Biochemist: The target is a DUF4286 domain-containing protein from Bacteroidota: MILYNITFTVFNEIEEDFVQWMKETHIPDIFATGLFTEHRFFRLLNSPDDHATNYSLQFYAENTGKLIEYESRFAHALRYETQARYGQKALAFRTLMEAVK

The starting minibinder is: KITIELEAGGFSATLSSDDADELRELFKEVIERYKEYLKNSGEDDEDMKLSVRILKKSFEQFLKAFLS

The predicted pose of the binder on its target:
């Protein structure tokens, strides 16, 4: 099982719109690809700056093949949705992790 | 090996290392590239300073949360 973590840093001025858009549009769009089995969405309690808040969006994939398919077929368009809507007001840090048994 | 993909508007970078301190060193180069991107995009000095500050603080918080 692979955890695909995206940490978003959002400027406070767009935070309310970002949270609503993530829940209602962007997360459903990513999950509708059928490549992830679960997702979780958290606000990090420590603020990086007085003007920004961090969020963690986590998608769980069965294997690396699902992530390769996501990257090749869907990722560019879905990342562009965020870029087109928020520009530099939403930063993303992406990393991959494997579950340890 | 730890691989971090960073995205900020139209700017992107990938950092990869076995060690968090090396990731911080690589990030210094990423910051210089981000500054140049912002300058070429027509950002004024005040907006550029804010964007760079937030990216720096966010990266450090990400490393602490993820790697500590």
């Amino acid at each position: 099982m692979i955890l695909y973590n995206i940490t978003f840093t959002v400027f406070n001025e767009i935070e309310e719109d970002f949270v609503q858009w993530m829940k209602e549009t962007h997360i459903p769009d990513i999950f509708a690809t059928g490549l992830f089995t679960e997702h979780r969405f958290f606000r990090l309690l420590n603020s990086p700056d007085d003007h920004a808040t961090n969020y963690s969006l986590q998608f769980y994939a069965e294997n690396t093949g699902k992530l390769i398919e996501y990257e090749s077929r869907f990722a560019h368009a879905l990342r562009y949705e965020t870029q087109a809507r928020y520009g530099q007001k939403a930063l993303a840090f992406r990393t991959l992790m494997e579950a340890v048994k | 090996k730890i691989t971090i993909e960073l995205e900020a508007g139209g700017f992107s970078a990938t950092l990869s290392s076995d060690d968090a301190d090396e990731l911080r060193e690589l990030f210094k180069e990423v910051i210089e590239r981000y500054k140049e991107y912002l300058k070429n995009s027509g950002e004024d000095d005040e907006d550029m300073k804010l964007s760079v500050r937030i990216l720096k603080k966010s990266f450090e918080q990400f490393l602490k949360a993820f790697l500590s």

Structural biologist: All structures and binding changes here are computed predictions, unconfirmed by measurement.

Biochemist: The first mutant combines T3E and E7W. Binder T3's backbone hydrogen-bonds to target T95, while E7 pairs backbones with target A92 and salt-bridges R94. Do the mutations hurt binding?

Structural biologist: No, predicted binding is essentially unchanged. W7 keeps the pairing and lies against target I6, R79, Q83 and R94, while E3 makes little contact. Binder E5 takes over the salt bridge, perhaps compensating. The starting design remains our template, the best so far.

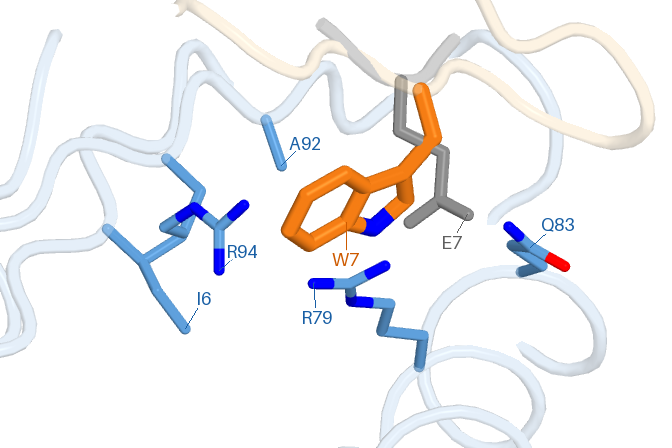
E7W with target I6, R79, Q83, A92 and R94 (old side chain gray, new orange, target blue). Throughout, dashed lines are the polar contacts of just the one model drawn; a bond that most other predictions lack is treated as absent in the text.

Biochemist: Binder S58 hydrogen-bonds to target T9 and touches F93. Is it correct that S58N outperforms the template?

Structural biologist: Incorrect; it is predicted to underperform badly. No reliable pose emerges, so I can only suspect that asparagine is too large here.

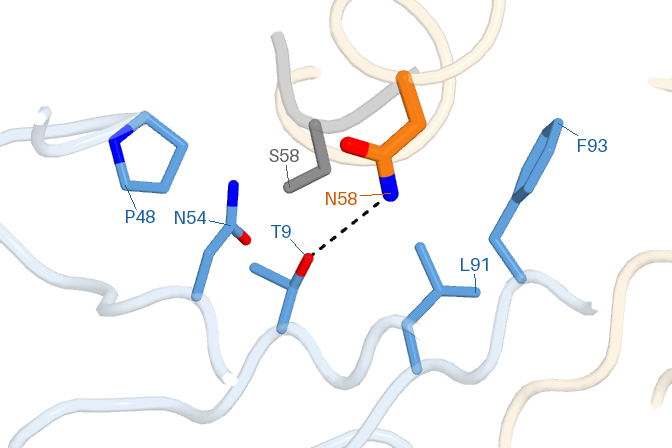
S58N with target T9, P48, N54, L91 and F93.

Biochemist: Binder L50 rests on target F11. Does L50W make a better binder?

Structural biologist: No, a worse one in the model. W50 touches target F11 and H51, but binder T3 and I4 lose their contacts. The bulky ring may shift the whole binder.

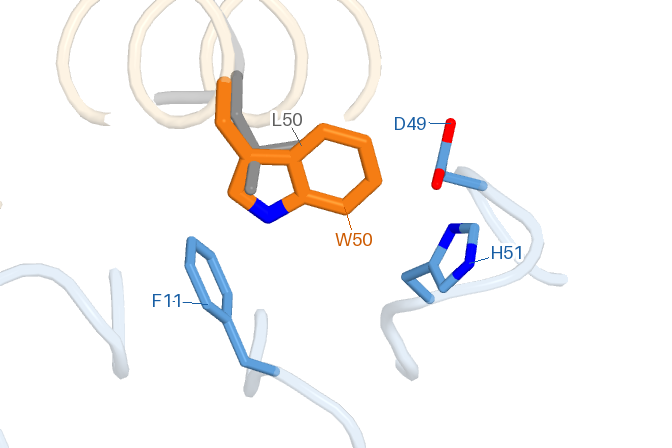
L50W with target F11, D49 and H51.

Biochemist: Binder K57 lies against target P48 and salt-bridges D49. Does K57Y hurt binding?

Structural biologist: Yes, predicted binding weakens. Tyrosine touches both residues but cannot form the salt bridge, so the charge probably matters.

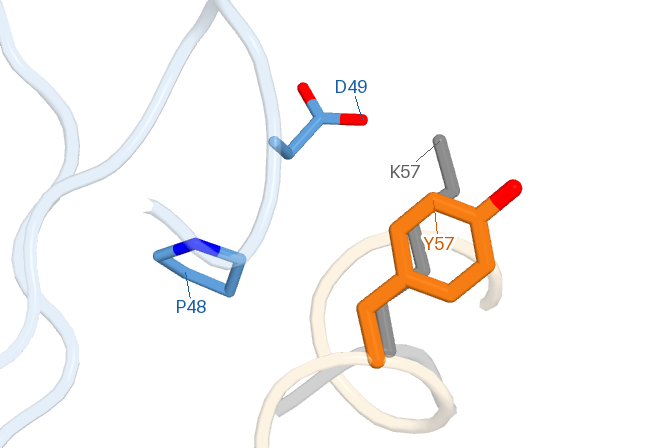
K57Y with target P48 and D49.

Biochemist: Binder T3 bonds to target T95, and binder R53 salt-bridges target D49 and hydrogen-bonds to H51. Would T3Y with R53H outperform the template?

Structural biologist: No, it is expected to underperform. Y3 only grazes the target. H53 hydrogen-bonds to target D49, but the salt bridges from both 53 and 57 disappear. That could explain the loss, though neither mutation is isolated.

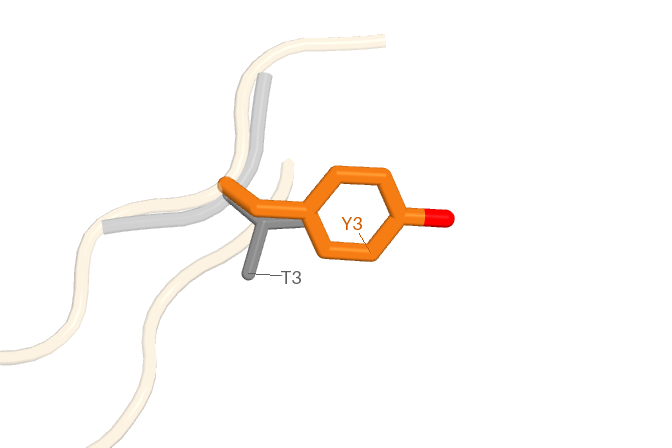
T3Y, with no target residue close enough to draw.

Biochemist: Next come E7Q and I54V. Binder E7 salt-bridges target R94, and I54 contacts target F11, D49 and A52. Is this a better binder?

Structural biologist: Yes, by prediction, and it becomes the template. Q7 keeps the strand pairing and hydrogen-bonds to target R94 and the R79 backbone. V54 retains target F11 and D49. The amide's ability to both donate and accept hydrogen bonds may help, but either mutation could be responsible.

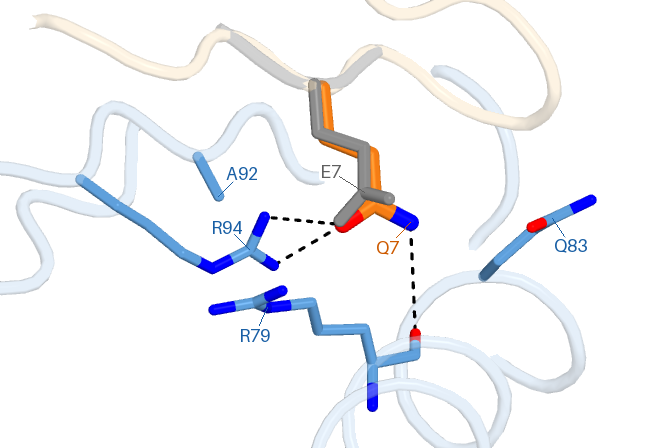
E7Q with target R79, Q83, A92 and R94.

Biochemist: Binder S51 has no consistent target contact. Does S51L hurt binding?

Structural biologist: No, it helps predicted binding and is carried forward. Leucine reaches target F11 and Q88, probably burying surface that serine leaves uncovered.

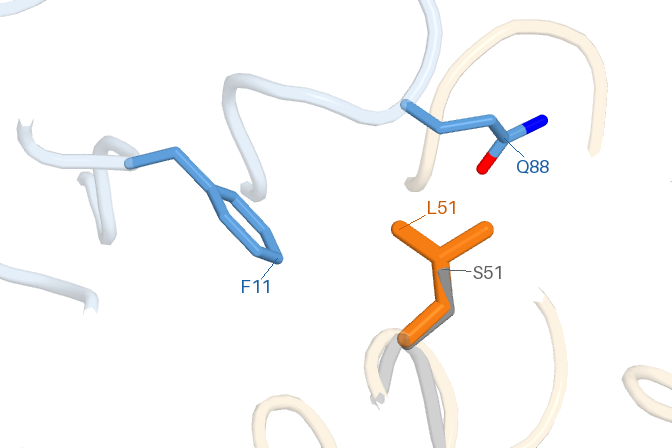
S51L with target F11 and Q88.

Biochemist: Binder I4 touches target F93. E5, though near target E71, salt-bridges R79 and pairs backbones with R94. Is it fair to say I4A with E5F beats the template?

Structural biologist: No, modelled binding is far worse. F5 keeps the pairing without the salt bridge. Binder A4 and S58 lose target F93, and binder F62 loses target T7. Lost packing and lost charge may both contribute.

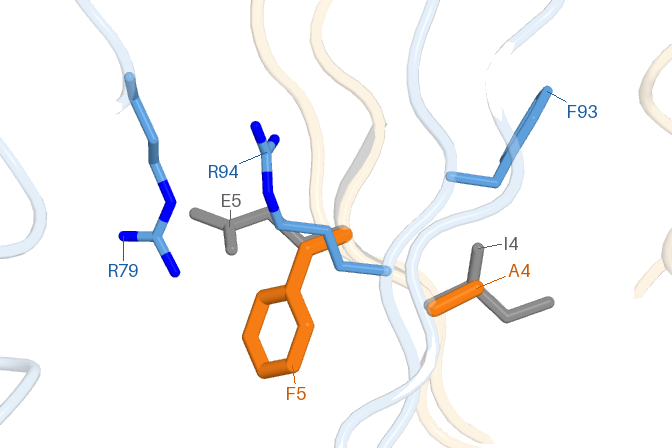
I4A and E5F with target R79, F93 and R94.

Biochemist: Binder L38 touches target Q88, and L50 now meets target F11 and H51. Do L38T and L50Y improve the binder?

Structural biologist: No, they are predicted to weaken it. T38 hydrogen-bonds to target Q88 and Y50 keeps both neighbours, but binder R53 loses target H51 and binder Q61 loses target P48. A ring at 50 may again fit poorly, although T38 could contribute.

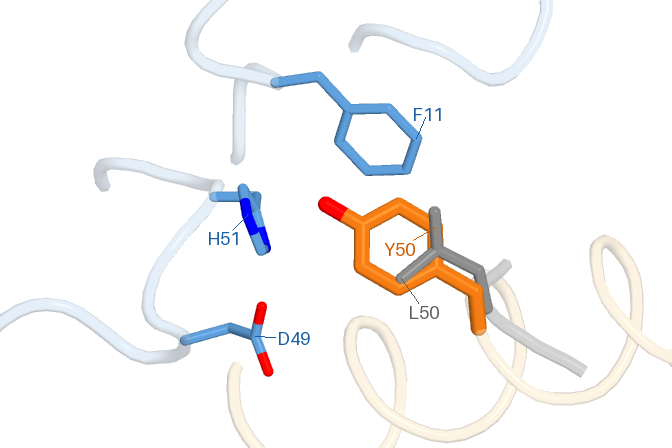
L50Y with target F11, D49 and H51.

Biochemist: Binder D47 makes no lasting contact. Does D47E hurt?

Structural biologist: No, computed binding stays about level, so the template stands. The longer side chain salt-bridges target K89, perhaps too exposed a pairing to add much.

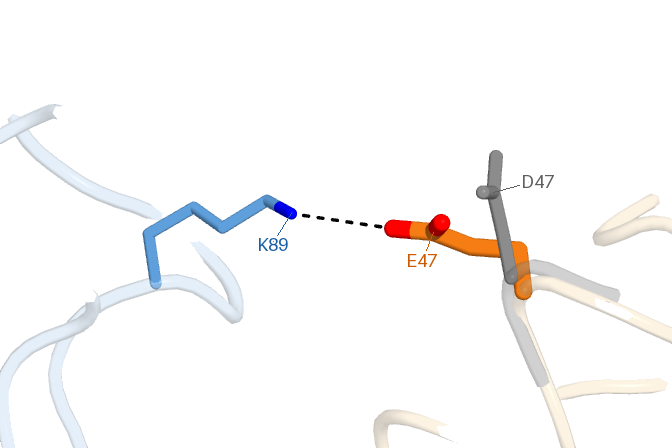
D47E with target K89.

Biochemist: Binder L55 sits against target L91 and F93. Does L55Y outperform the template?

Structural biologist: No, it underperforms in the prediction. Tyrosine has the same partners, so the contacts don't explain it; its size or hydroxyl may suit this nonpolar patch poorly.

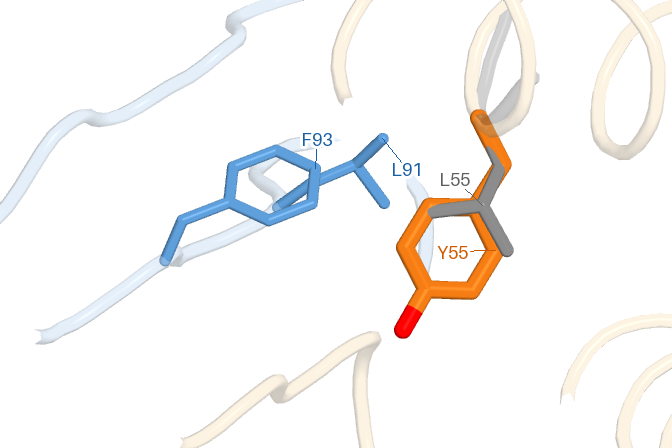
L55Y with target L91 and F93.

Biochemist: Binder Q61 touches target P48 and hydrogen-bonds to N54 and the N46 backbone. Does Q61H make a better binder?

Structural biologist: No, it is predicted to be no different, and isn't kept. Histidine adds target L44 and preserves both hydrogen bonds, which probably makes it an adequate substitute.

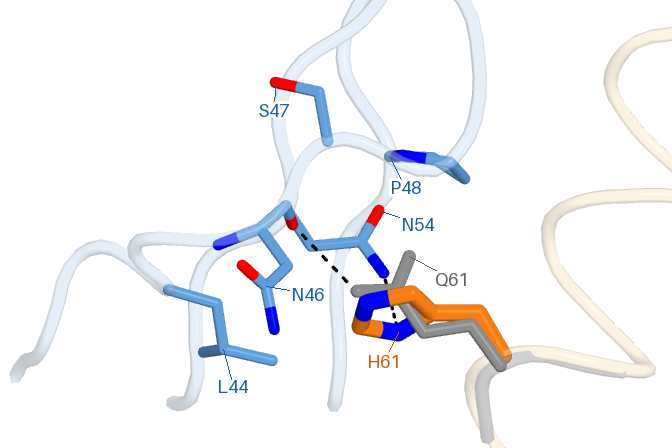
Q61H with target L44, N46, S47, P48 and N54.

Biochemist: Now Q7D, S12T, V54I and S58V. Binder Q7 bonds to target R79 and R94, S12 has no regular partner, V54 touches target F11 and D49, and S58 bonds to target T9. Does this set hurt?

Structural biologist: Yes, predicted binding falls sharply. D7 salt-bridges target R94 but loses R79, and V58 touches target T9 without a hydrogen bond. Partners at 12 and 54 are unchanged. I suspect V58, given S58N, but cannot separate the four.

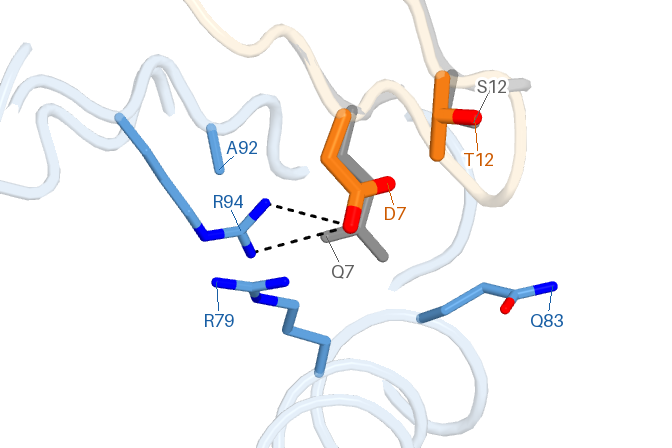
Q7D and S12T with target R79, Q83, A92 and R94.

Biochemist: Binder L6 leans on target F93. Is it correct that L6M outperforms the template?

Structural biologist: Incorrect; predicted performance is on par, and leucine stays. Methionine meets the same ring, apparently supplying similar hydrophobic contact.

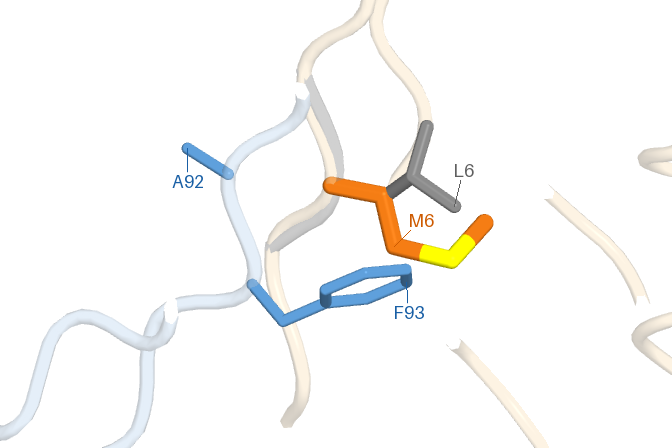
L6M with target A92 and F93.

Biochemist: Binder E5 salt-bridges target R79, L6 touches target F93, and S58 and Q61 hydrogen-bond to the target. Do E5D, L6Q, S58A and Q61F together make a better binder?

Structural biologist: No, a far worse one by prediction, with no trustworthy pose to inspect. Removing two hydrogen-bonding side chains while making a hydrophobic contact polar may be too much.

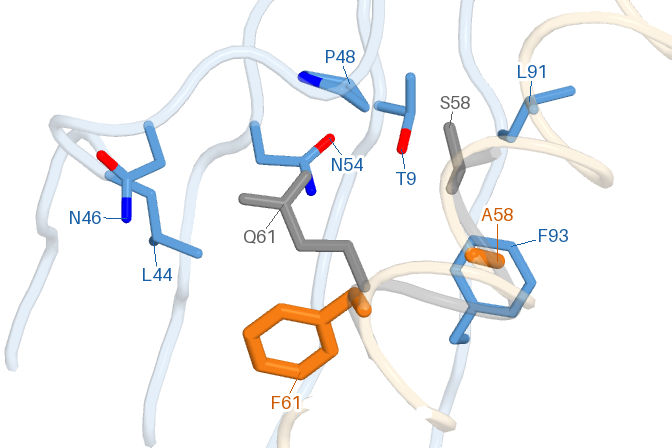
S58A and Q61F, laid onto the template's pose, with target T9, N46, P48, N54 and F93.

Biochemist: Consider T3Q, G10A, S41L and F66Q. Binder T3 bonds to target T95, G10 skims target Q83 and Q88, S41 lacks a stable contact, and F66 rests on target N5 and M97. Do these hurt binding?

Structural biologist: No, they help in the model, giving a new template. All four new residues touch the target only lightly, while binder Y37 gains contact with target Q88. The contacts don't clearly explain the gain. Leucine might stabilize the first helix, but no single mutation can take credit.

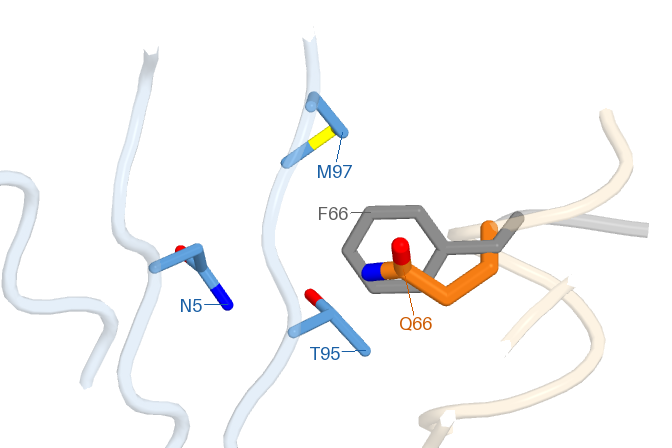
F66Q with target N5, T95 and M97.

Biochemist: Binder L50 touches target F11 and H51, and F62 covers target T7, F93 and T95. Does L50H with F62W outperform the template?

Structural biologist: No, it is predicted to fall far short. H50 keeps its neighbours, but W62 retains only target T95, and binder Y37 loses its packing on target Q88. Tryptophan may not fit phenylalanine's site, though H50 may also cost something.

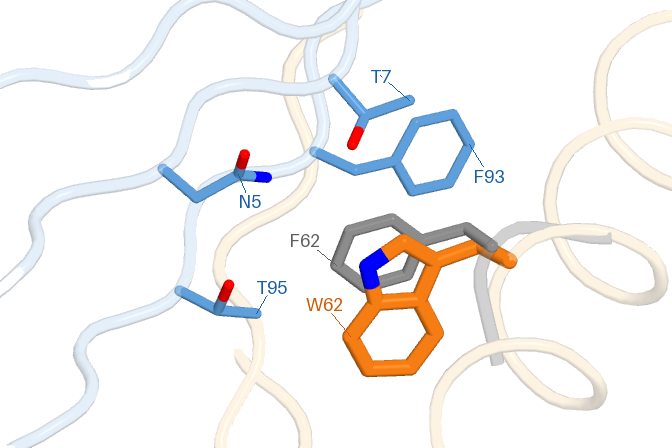
F62W with target N5, T7, F93 and T95.

Biochemist: Which design is best overall?

Structural biologist: The one carrying T3Q, E7Q, G10A, S41L, S51L, I54V and F66Q, confidently modelled and predicted to bind far better than the start: KIQIELQAGAFSATLSSDDADELRELFKEVIERYKEYLKNLGEDDEDMKLLVRVLKKSFEQFLKAQLS

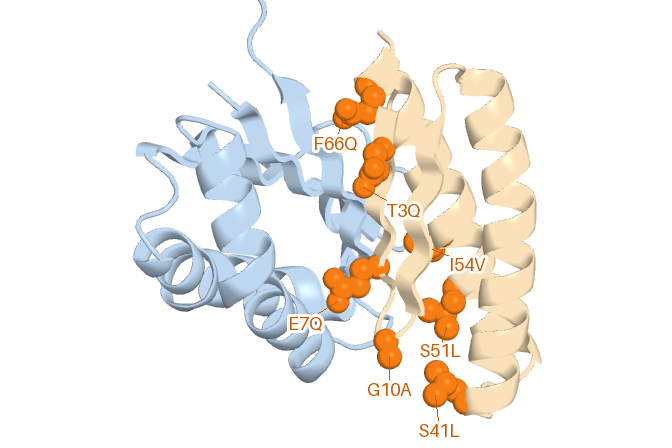
The final complex, with the target pale blue, the binder pale orange and mutated side chains as orange spheres.

Biochemist: What does this target want from a binder?

Structural biologist: The predictions favor a strand that pairs with target R94 and A92 through binder positions 5 and 7, with glutamate and glutamine there reaching target R79. Hydrophobic binder residues I4, L6, L55, F59 and F62 surround target F93, while aliphatic L50, L51 and V54 cover target F11.

They also favor positive charges at binder 53 and 57 facing target D49, a small serine at 58, and a hydrogen-bonding glutamine or histidine at 61. Binder Y34, Y37 and L38 engage target Q88.

They disfavor tryptophan at 50, tyrosine at 55 or 57, and asparagine at 58. Less certainly, because the evidence comes from combined mutations, they argue against other rings at 50, other replacements at 58, shrinking I4 and enlarging F62.